Client: The target is a DUF1398 domain-containing protein from Hyphomicrobiales, possibly just one domain of it: MNTATIAECMTASFADTPFPLVVQKLAGAGVVSYRTDLMALRNTYYDGGSESFDERVPLADAPAIAATFDAGGVAETVKAIQRREIGYAEFLRRIMAAGCASYEVFFGGRKAVYVGRDGNAYVEPFPAAKT

The starting binder is a nanobody, numbered sequentially along its chain: QVQLVESGGGLVQAGGSLRLSCAASGFEDDYFMEHWYRQAPGKEREWVAAINIDGDTTHYADSVKGRFTISRDNAKNTVYLQMNSLKPEDTAVYYCNVENYYPLIFADDYWGQGTQVTVSA

The two are predicted to dock like this:
């Protein structure tokens, strides 16, 4: 994996680069999936083989993660960032307040899976690449 | 152009059932999630349920789990909300919503006009 490109994608996310463009750039770096651990504020990126790369999520003043998973709160937060009403830092804060402990993005499956402390989940599909 | 038409609302006594329908037309390839929302008078809009376009993934608000079932008929391009064991607290205008997800332009999502559900004690 191209780890310099992966680090640029983290910077781009916090500069509010649209998620589909970030995914496209990560895929070009050799990433096939990644996990965001909101309890540890770390990302782990995976290639199609046995390679992994970890980096910190630079979120200042992260809120406590709620004990109960609020799937509706996650759904509304996804809508808010898709509408460009909020940026990526606020997106992370809101899903943490909604009880999201981690999420995984699967490029082959074209979905993000948000998971709470109790194992409840919300699955958000994203489109196939279009020009 | 996408159009969403809700139907099936009405007046029902507590403990009763209703089935809401959302008929969609003018679909393009980029619609991935369909949602039901509700809004009671003087309250904020509340998310109720979601289903993906394939119909194999569903989600519910805690307040409706076990009572409401979202489903999809791909042949009719219609999403259903089966509402059982209705309570007066379920009284609201119910809205169908389709999520559009685009890479560079996050176009607005689409809403129907709503259908009234009234549950009497």
């Amino acid at each position: 994996m191209n780890t310099a490109t992966i680090a640029e994608c983290m910077t781009a996310s916090f500069a509010d680069t649209p998620f589909p463009l970030v995914v496209q750039k990560l895929a070009g770096a050799g990433v096939v999936s990644y996990r965001t651990d909101l309890m540890a504020l770390r990302n782990t990126y995976y290639d199609g083989g046995s390679e992994s790369f970890d980096e910190r999520v630079p979120l200042a003043d992260a809120p406590a993660i709620a004990a109960t998973f609020d799937a509706g709160g996650v759904a509304e937060t996804v809508k808010a960032i898709q509408r460009r009403e909020i940026g990526y830092a606020e997106f992370l804060r809101r899903i943490m307040a909604a009880g999201c402990a981690s999420y995984e993005v699967f490029f082959g499956g074209r979905k993000a899976v948000y998971v709470g402390r109790d194992g409840n989940a919300y699955v958000e599909p994203f489109p196939a690449a279009k020009t | 152009q996408v159009q969403l038409v809700e139907s099936g609302g009405g007046l029902v006594q507590a403990g009763g059932s209703l089935r809401l329908s959302c008929a969609a037309s003018g679909f393009e390839d980029d619609y991935f999630m369909e949602h039901w929302y509700r809004q009671a008078p003087g309250k904020e809009r509340e998310w109720v349920a979601a289903i993906n376009i394939d119909g194999d993934t569903t989600h519910y608000a805690d307040s409706v789990k076990g009572r409401f079932t979202i489903s999809r008929d791909n042949a009719k391009n219609t999403v259903y909300l089966q509402m059982n064991s209705l309570k007066p607290e379920d009284t609201a205008v119910y809205y169908c919503n389709v999520e559009n997800y685009y890479p560079l332009i996050f176009a607005d999502d689409y809403w129907g006009q709503g259908t009234q559900v009234t549950v009497s004690a």

Where does it sit?

Consultant: Across the target's helical residues, including Glu76, Lys79, Gln82 and Arg83, a strand from Ala121 to Pro125, and the loop that follows. All structures and outcomes here come from computation, not experiment. Each trial mutates the best binder so far, the template, and is compared with it.

Client: The first trial pairs M33W in CDR1 with P103E in CDR3. What happens?

Consultant: Met33 lies against the target's Tyr122 and Pro125, while Pro103 has no lasting contact. The variant ranks far lower and cannot be placed reliably. The bulky tryptophan may not fit, or losing proline may loosen CDR3.

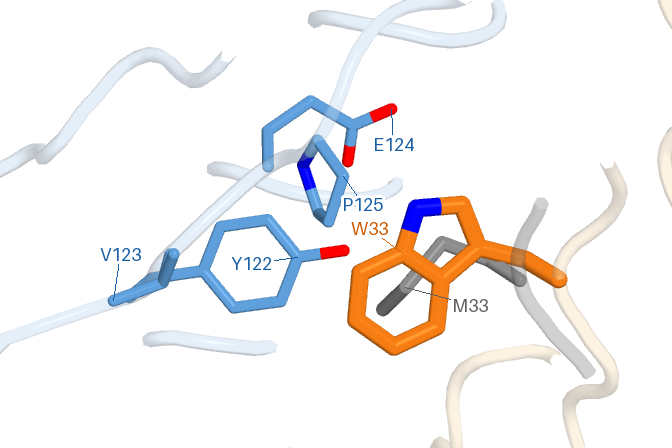
M33W beside target Tyr122 and Pro125, with the old side chain gray, the new one orange and target residues blue. Each close-up shows one of several predicted models, with close polar atoms joined by dashes; the description keeps to bonds found in a majority of the models.

Client: What about H35W with H59L?

Consultant: His35 in CDR1 touches the target's Lys79. His59 in CDR2 hydrogen-bonds to the backbone of target Ala121 and Val123. The modelled interface deteriorates sharply, leaving no trustworthy pose. Leucine cannot make those bonds, though crowding by tryptophan could also be responsible.

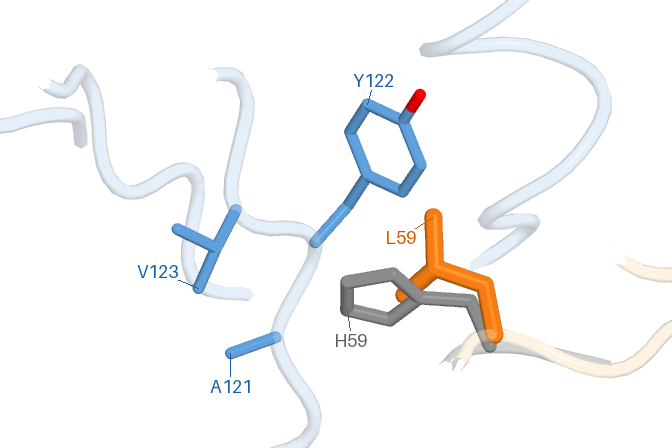
H59L, overlaid on the earlier pose, with target Ala121, Tyr122 and Val123.

Client: And T57K with F106Q?

Consultant: Thr57 in CDR2 rests on the target's Val123, and Phe106 in CDR3 on its Pro18 and Arg84. This ranks much lower, again without a dependable pose. A long, charged lysine may suit valine poorly, but either mutation could be the cause.

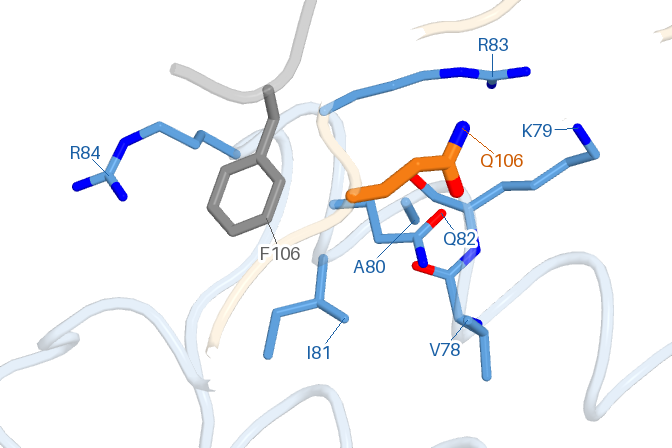
F106Q, overlaid on the earlier pose, with target Val78 through Arg84.

Client: What does E99M do?

Consultant: Glu99 in CDR3 sits near another negative charge, the target's Glu124. The modelled interface improves, and this becomes the template. Met99 nestles against target Lys79 and Gln82, probably replacing repulsion with packing along their carbon chains.

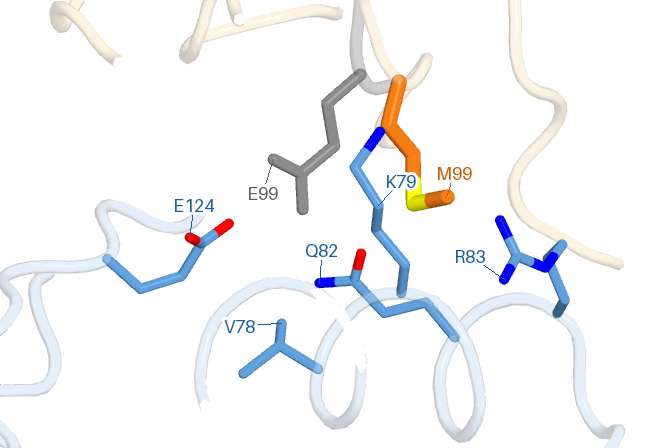
E99M with target Lys79, Gln82 and Glu124.

Client: How about L104I and F106N, both in CDR3?

Consultant: Leu104 has no consistent contact, and Phe106 now only grazes the target's Gln82. The pair ranks lower. Ile104 reaches target Leu21 and Asn106 meets target Arg84, so the contacts do not explain the decline.

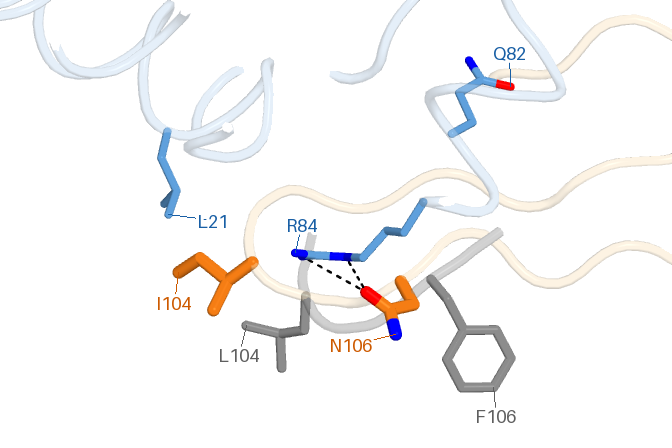
L104I and F106N with target Leu21, Gln82 and Arg84.

Client: And I105F with F106Q?

Consultant: Ile105 makes no regular contact, and Phe106 still skims the target's Gln82. The design ranks higher, and both mutations are kept. Phe105 covers target Pro20 and Leu21, while Gln106 only brushes target Gln82 and Arg84. The new hydrophobic contact is a plausible reason, though neither mutation is isolated. F106Q is tolerated here, which casts suspicion on T57K in the earlier pair.

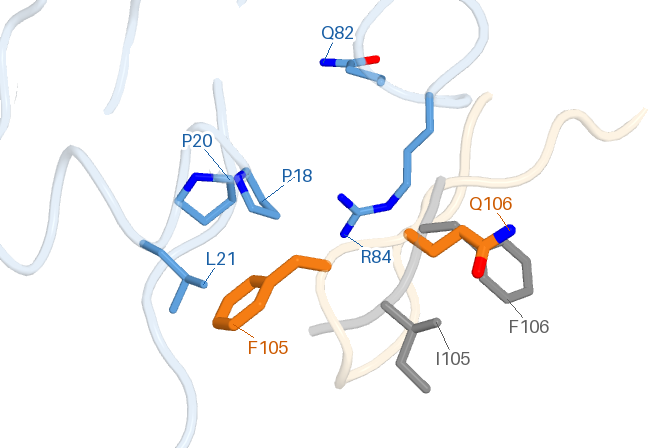
I105F and F106Q, the old binder overlaid on the new pose, with target Pro20, Leu21, Gln82 and Arg84.

Client: What comes of F32L with D109E?

Consultant: Phe32 in CDR1 leans on the target's Pro125, Phe126 and Pro127. Asp109 in CDR3 forms salt bridges with its Lys79 and Arg83. The modelled interface improves greatly, giving a new template. Both replacements keep those partners, and the binder's framework Tyr37 gains a hydrogen bond to target Lys79. Leucine may fit more snugly, or glutamate's extra reach may help.

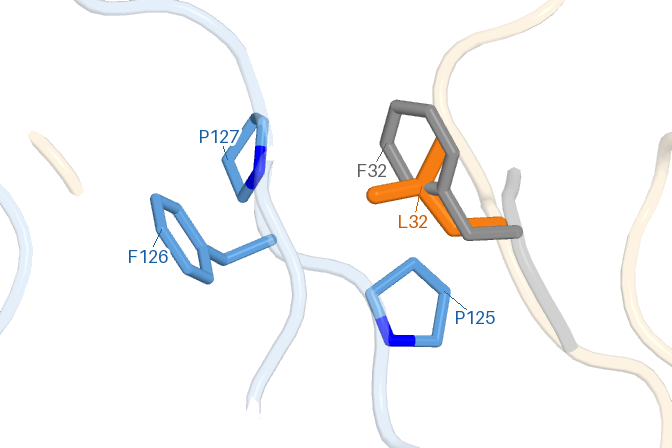
F32L with target Pro125, Phe126 and Pro127.

Client: What about Y101I and A107D in CDR3?

Consultant: Tyr101 hydrogen-bonds to the target's Gln82 and contacts its Pro127, while Ala107 just brushes that Gln82. The result ranks far lower. Ile101 touches target Phe126 and Pro127 but cannot hydrogen-bond through its side chain, and Asp107 finds no stable partner. The binder's Pro103 displaces Phe105 at target Pro20, and Tyr37 loses its bond to target Lys79. Either mutation may have unsettled the loop.

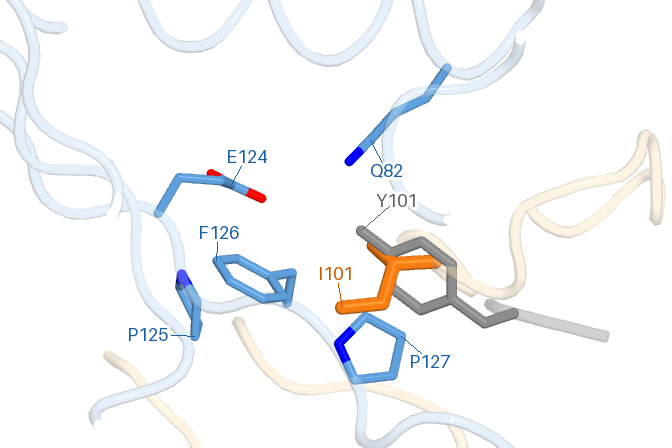
Y101I with target Gln82, Phe126 and Pro127.

Client: And L32I alone?

Consultant: Leu32 lies along the target's Pro125, Phe126 and Pro127. With its isomer, the modelled interface deteriorates markedly. Ile32 touches the same residues, so the contacts offer no explanation. Branching closer to the backbone may spoil the fit.

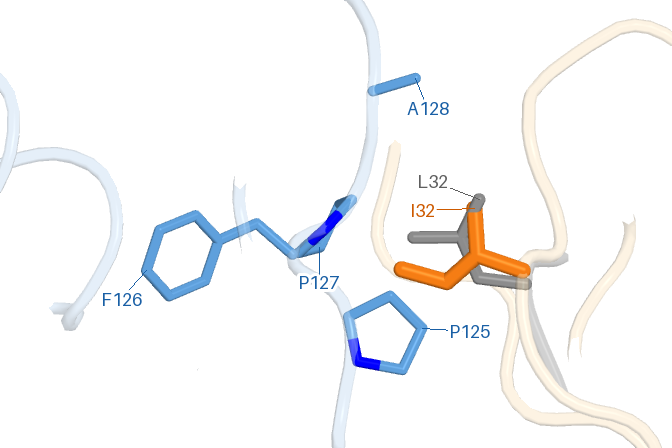
L32I with target Pro125 through Ala128.

Client: What if E109D restores the aspartate?

Consultant: Glu109 bridges to the target's Lys79 and Arg83. The ranking is essentially unchanged, and the template keeps glutamate. Asp109 holds only the Arg83 bridge, and Tyr37's bond to target Lys79 disappears. Those lost links seem to matter little, which points to F32L as the main source of the earlier gain.

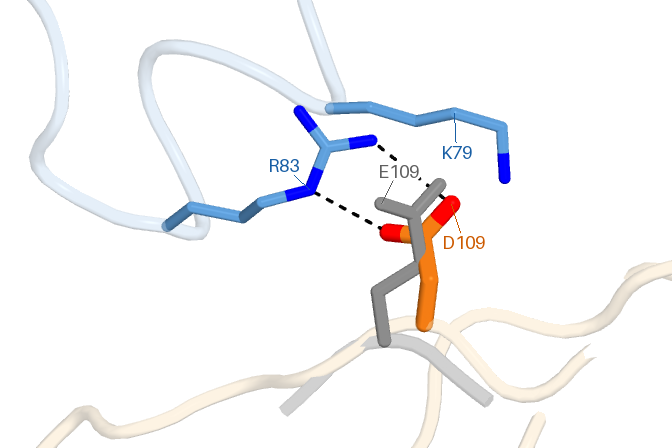
E109D with target Lys79 and Arg83.

Client: How does L32Y fare with M33W?

Consultant: Together, Leu32 and Met33 cover the target's Tyr122 and its Pro125 to Pro127 stretch. The variant ranks much lower, with no credible placement. Two large rings may overcrowd this surface.

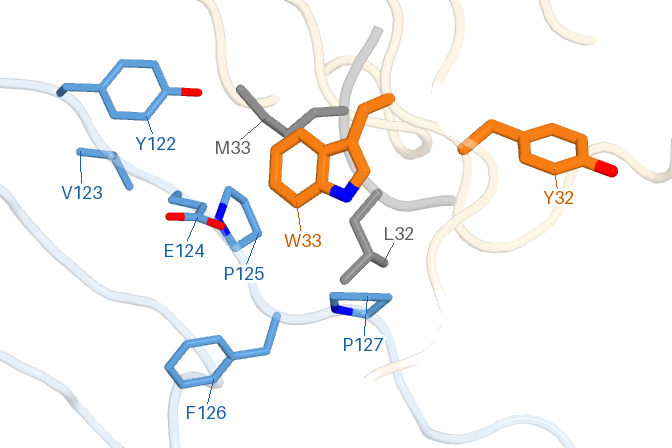
L32Y and M33W with target Tyr122 through Pro127.

Client: And L32Y by itself?

Consultant: Leu32's partners are again target Pro125, Phe126 and Pro127. The modelled interface deteriorates. Tyr32 retains them, though Tyr37 loses its bond to target Lys79. Like phenylalanine, tyrosine seems to fit less well than leucine. Since a pose survives here, M33W appears to have deepened the previous loss.

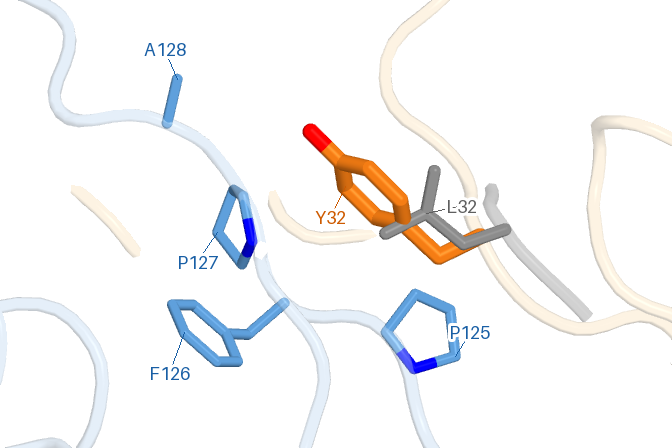
L32Y with target Pro125 through Ala128.

Client: What about M33W with M99Q?

Consultant: Met33 contacts the target's Tyr122 and Pro125, and Met99 now spans its Lys79, Gln82 and Arg83. This ranks far lower, and no convincing pose emerges. Trp33 is a recurring suspect, although polar glutamine could also weaken the packing at 99.

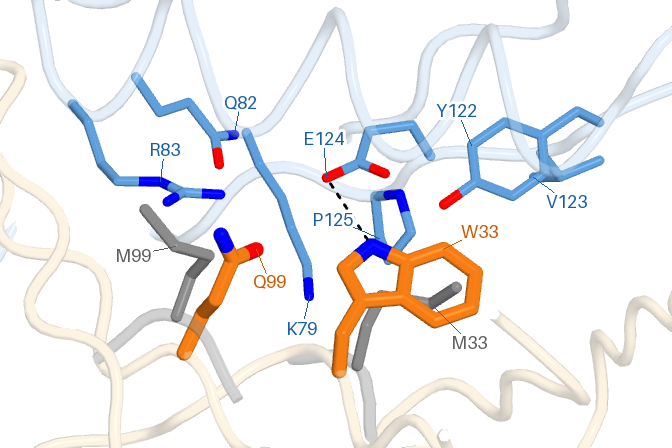
M33W and M99Q with target Lys79, Gln82, Arg83, Tyr122 and Pro125.

Client: And L32I with Y101G?

Consultant: Leu32 and Tyr101 flank the target's Pro127, with the tyrosine also bonded to its Gln82. The modelled interface deteriorates heavily. Ile32 keeps leucine's partners, but Gly101 hardly reaches Pro127. The binder shifts, its Tyr102 moving onto that proline and its Met33 leaving target Tyr122. L32I alone already costs a lot, so glycine's share is unclear.

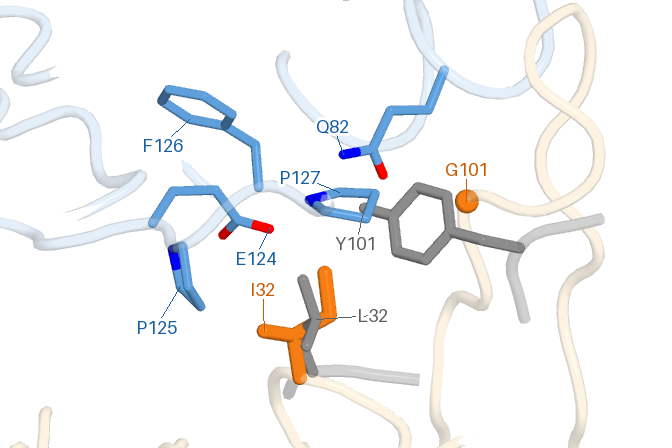
L32I and Y101G with target Gln82 and Pro125 through Pro127.

Client: What happens with M33F and A107L?

Consultant: Met33 sits against the target's Tyr122 and Pro125, and Ala107 lightly touches its Gln82. The pair ranks much lower and has no reliable pose. As with tryptophan, a rigid ring may not fit where flexible methionine does, though Leu107 could contribute.

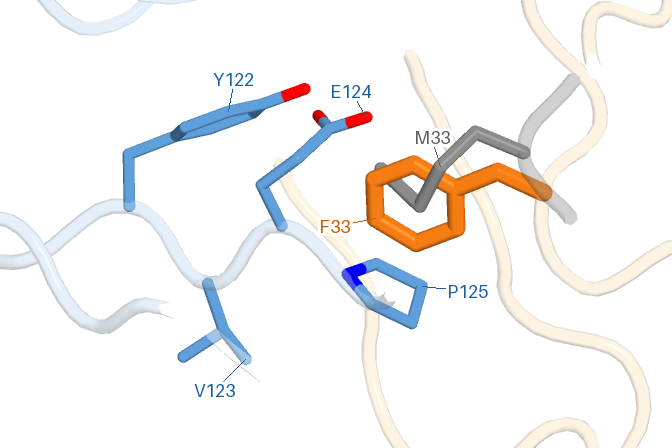
M33F with target Tyr122 through Pro125.

Client: And H59F?

Consultant: His59 bonds to the backbone of the target's Ala121 and Val123 and touches its Tyr122. The modelled interface deteriorates steeply. Phe59 contacts all three without hydrogen bonds. The binder's Thr57 also leaves target Val123, and Tyr37 loses its bond to target Lys79. Packing apparently cannot replace polar pairing with this strand, consistent with the H59L variant.

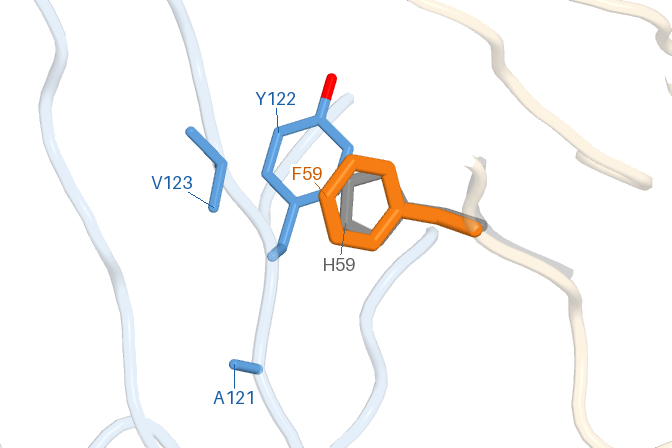
H59F with target Ala121, Tyr122 and Val123.

Client: Which design is best overall?

Consultant: The template carrying F32L, E99M, I105F, F106Q and D109E. It ranks far higher than the start and its predicted interface is confident, though real binding is unknown. Its sequence is: QVQLVESGGGLVQAGGSLRLSCAASGFEDDYLMEHWYRQAPGKEREWVAAINIDGDTTHYADSVKGRFTISRDNAKNTVYLQMNSLKPEDTAVYYCNVMNYYPLFQADEYWGQGTQVTVSA

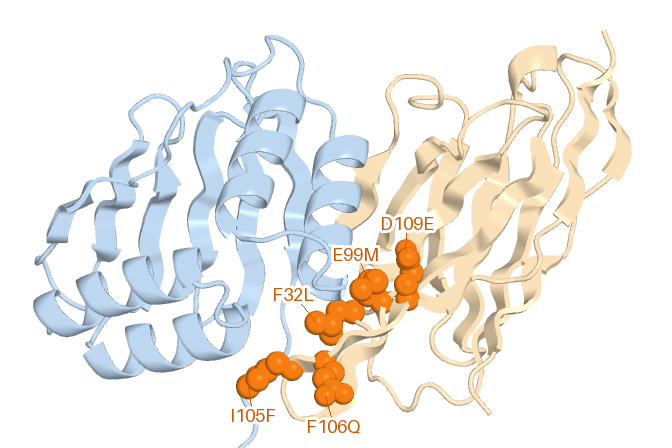
The final complex, with the target pale blue, the binder pale orange and side chains that differ from the start as orange spheres.

Client: So what does this target want from a binder?

Consultant: The predictions favor leucine at binder position 32 against the target's Pro125 to Pro127, histidine at 59 bonding to its strand backbone, and uncharged methionine at 99 beside its Lys79 and Gln82. Either acid serves at 109, facing target Arg83. Paired mutations give weaker support for Met33, Thr57, Tyr101 and a Phe105 covering target Pro20 and Leu21. The binder's His35, Tyr37, Trp47 and Asn97 also meet the helix bearing target Lys79, but their individual importance is untested.

The predictions argue against isoleucine or aromatics at 32, large rings at 33, purely hydrophobic side chains at 59, and a negative charge at 99 near the target's Glu124.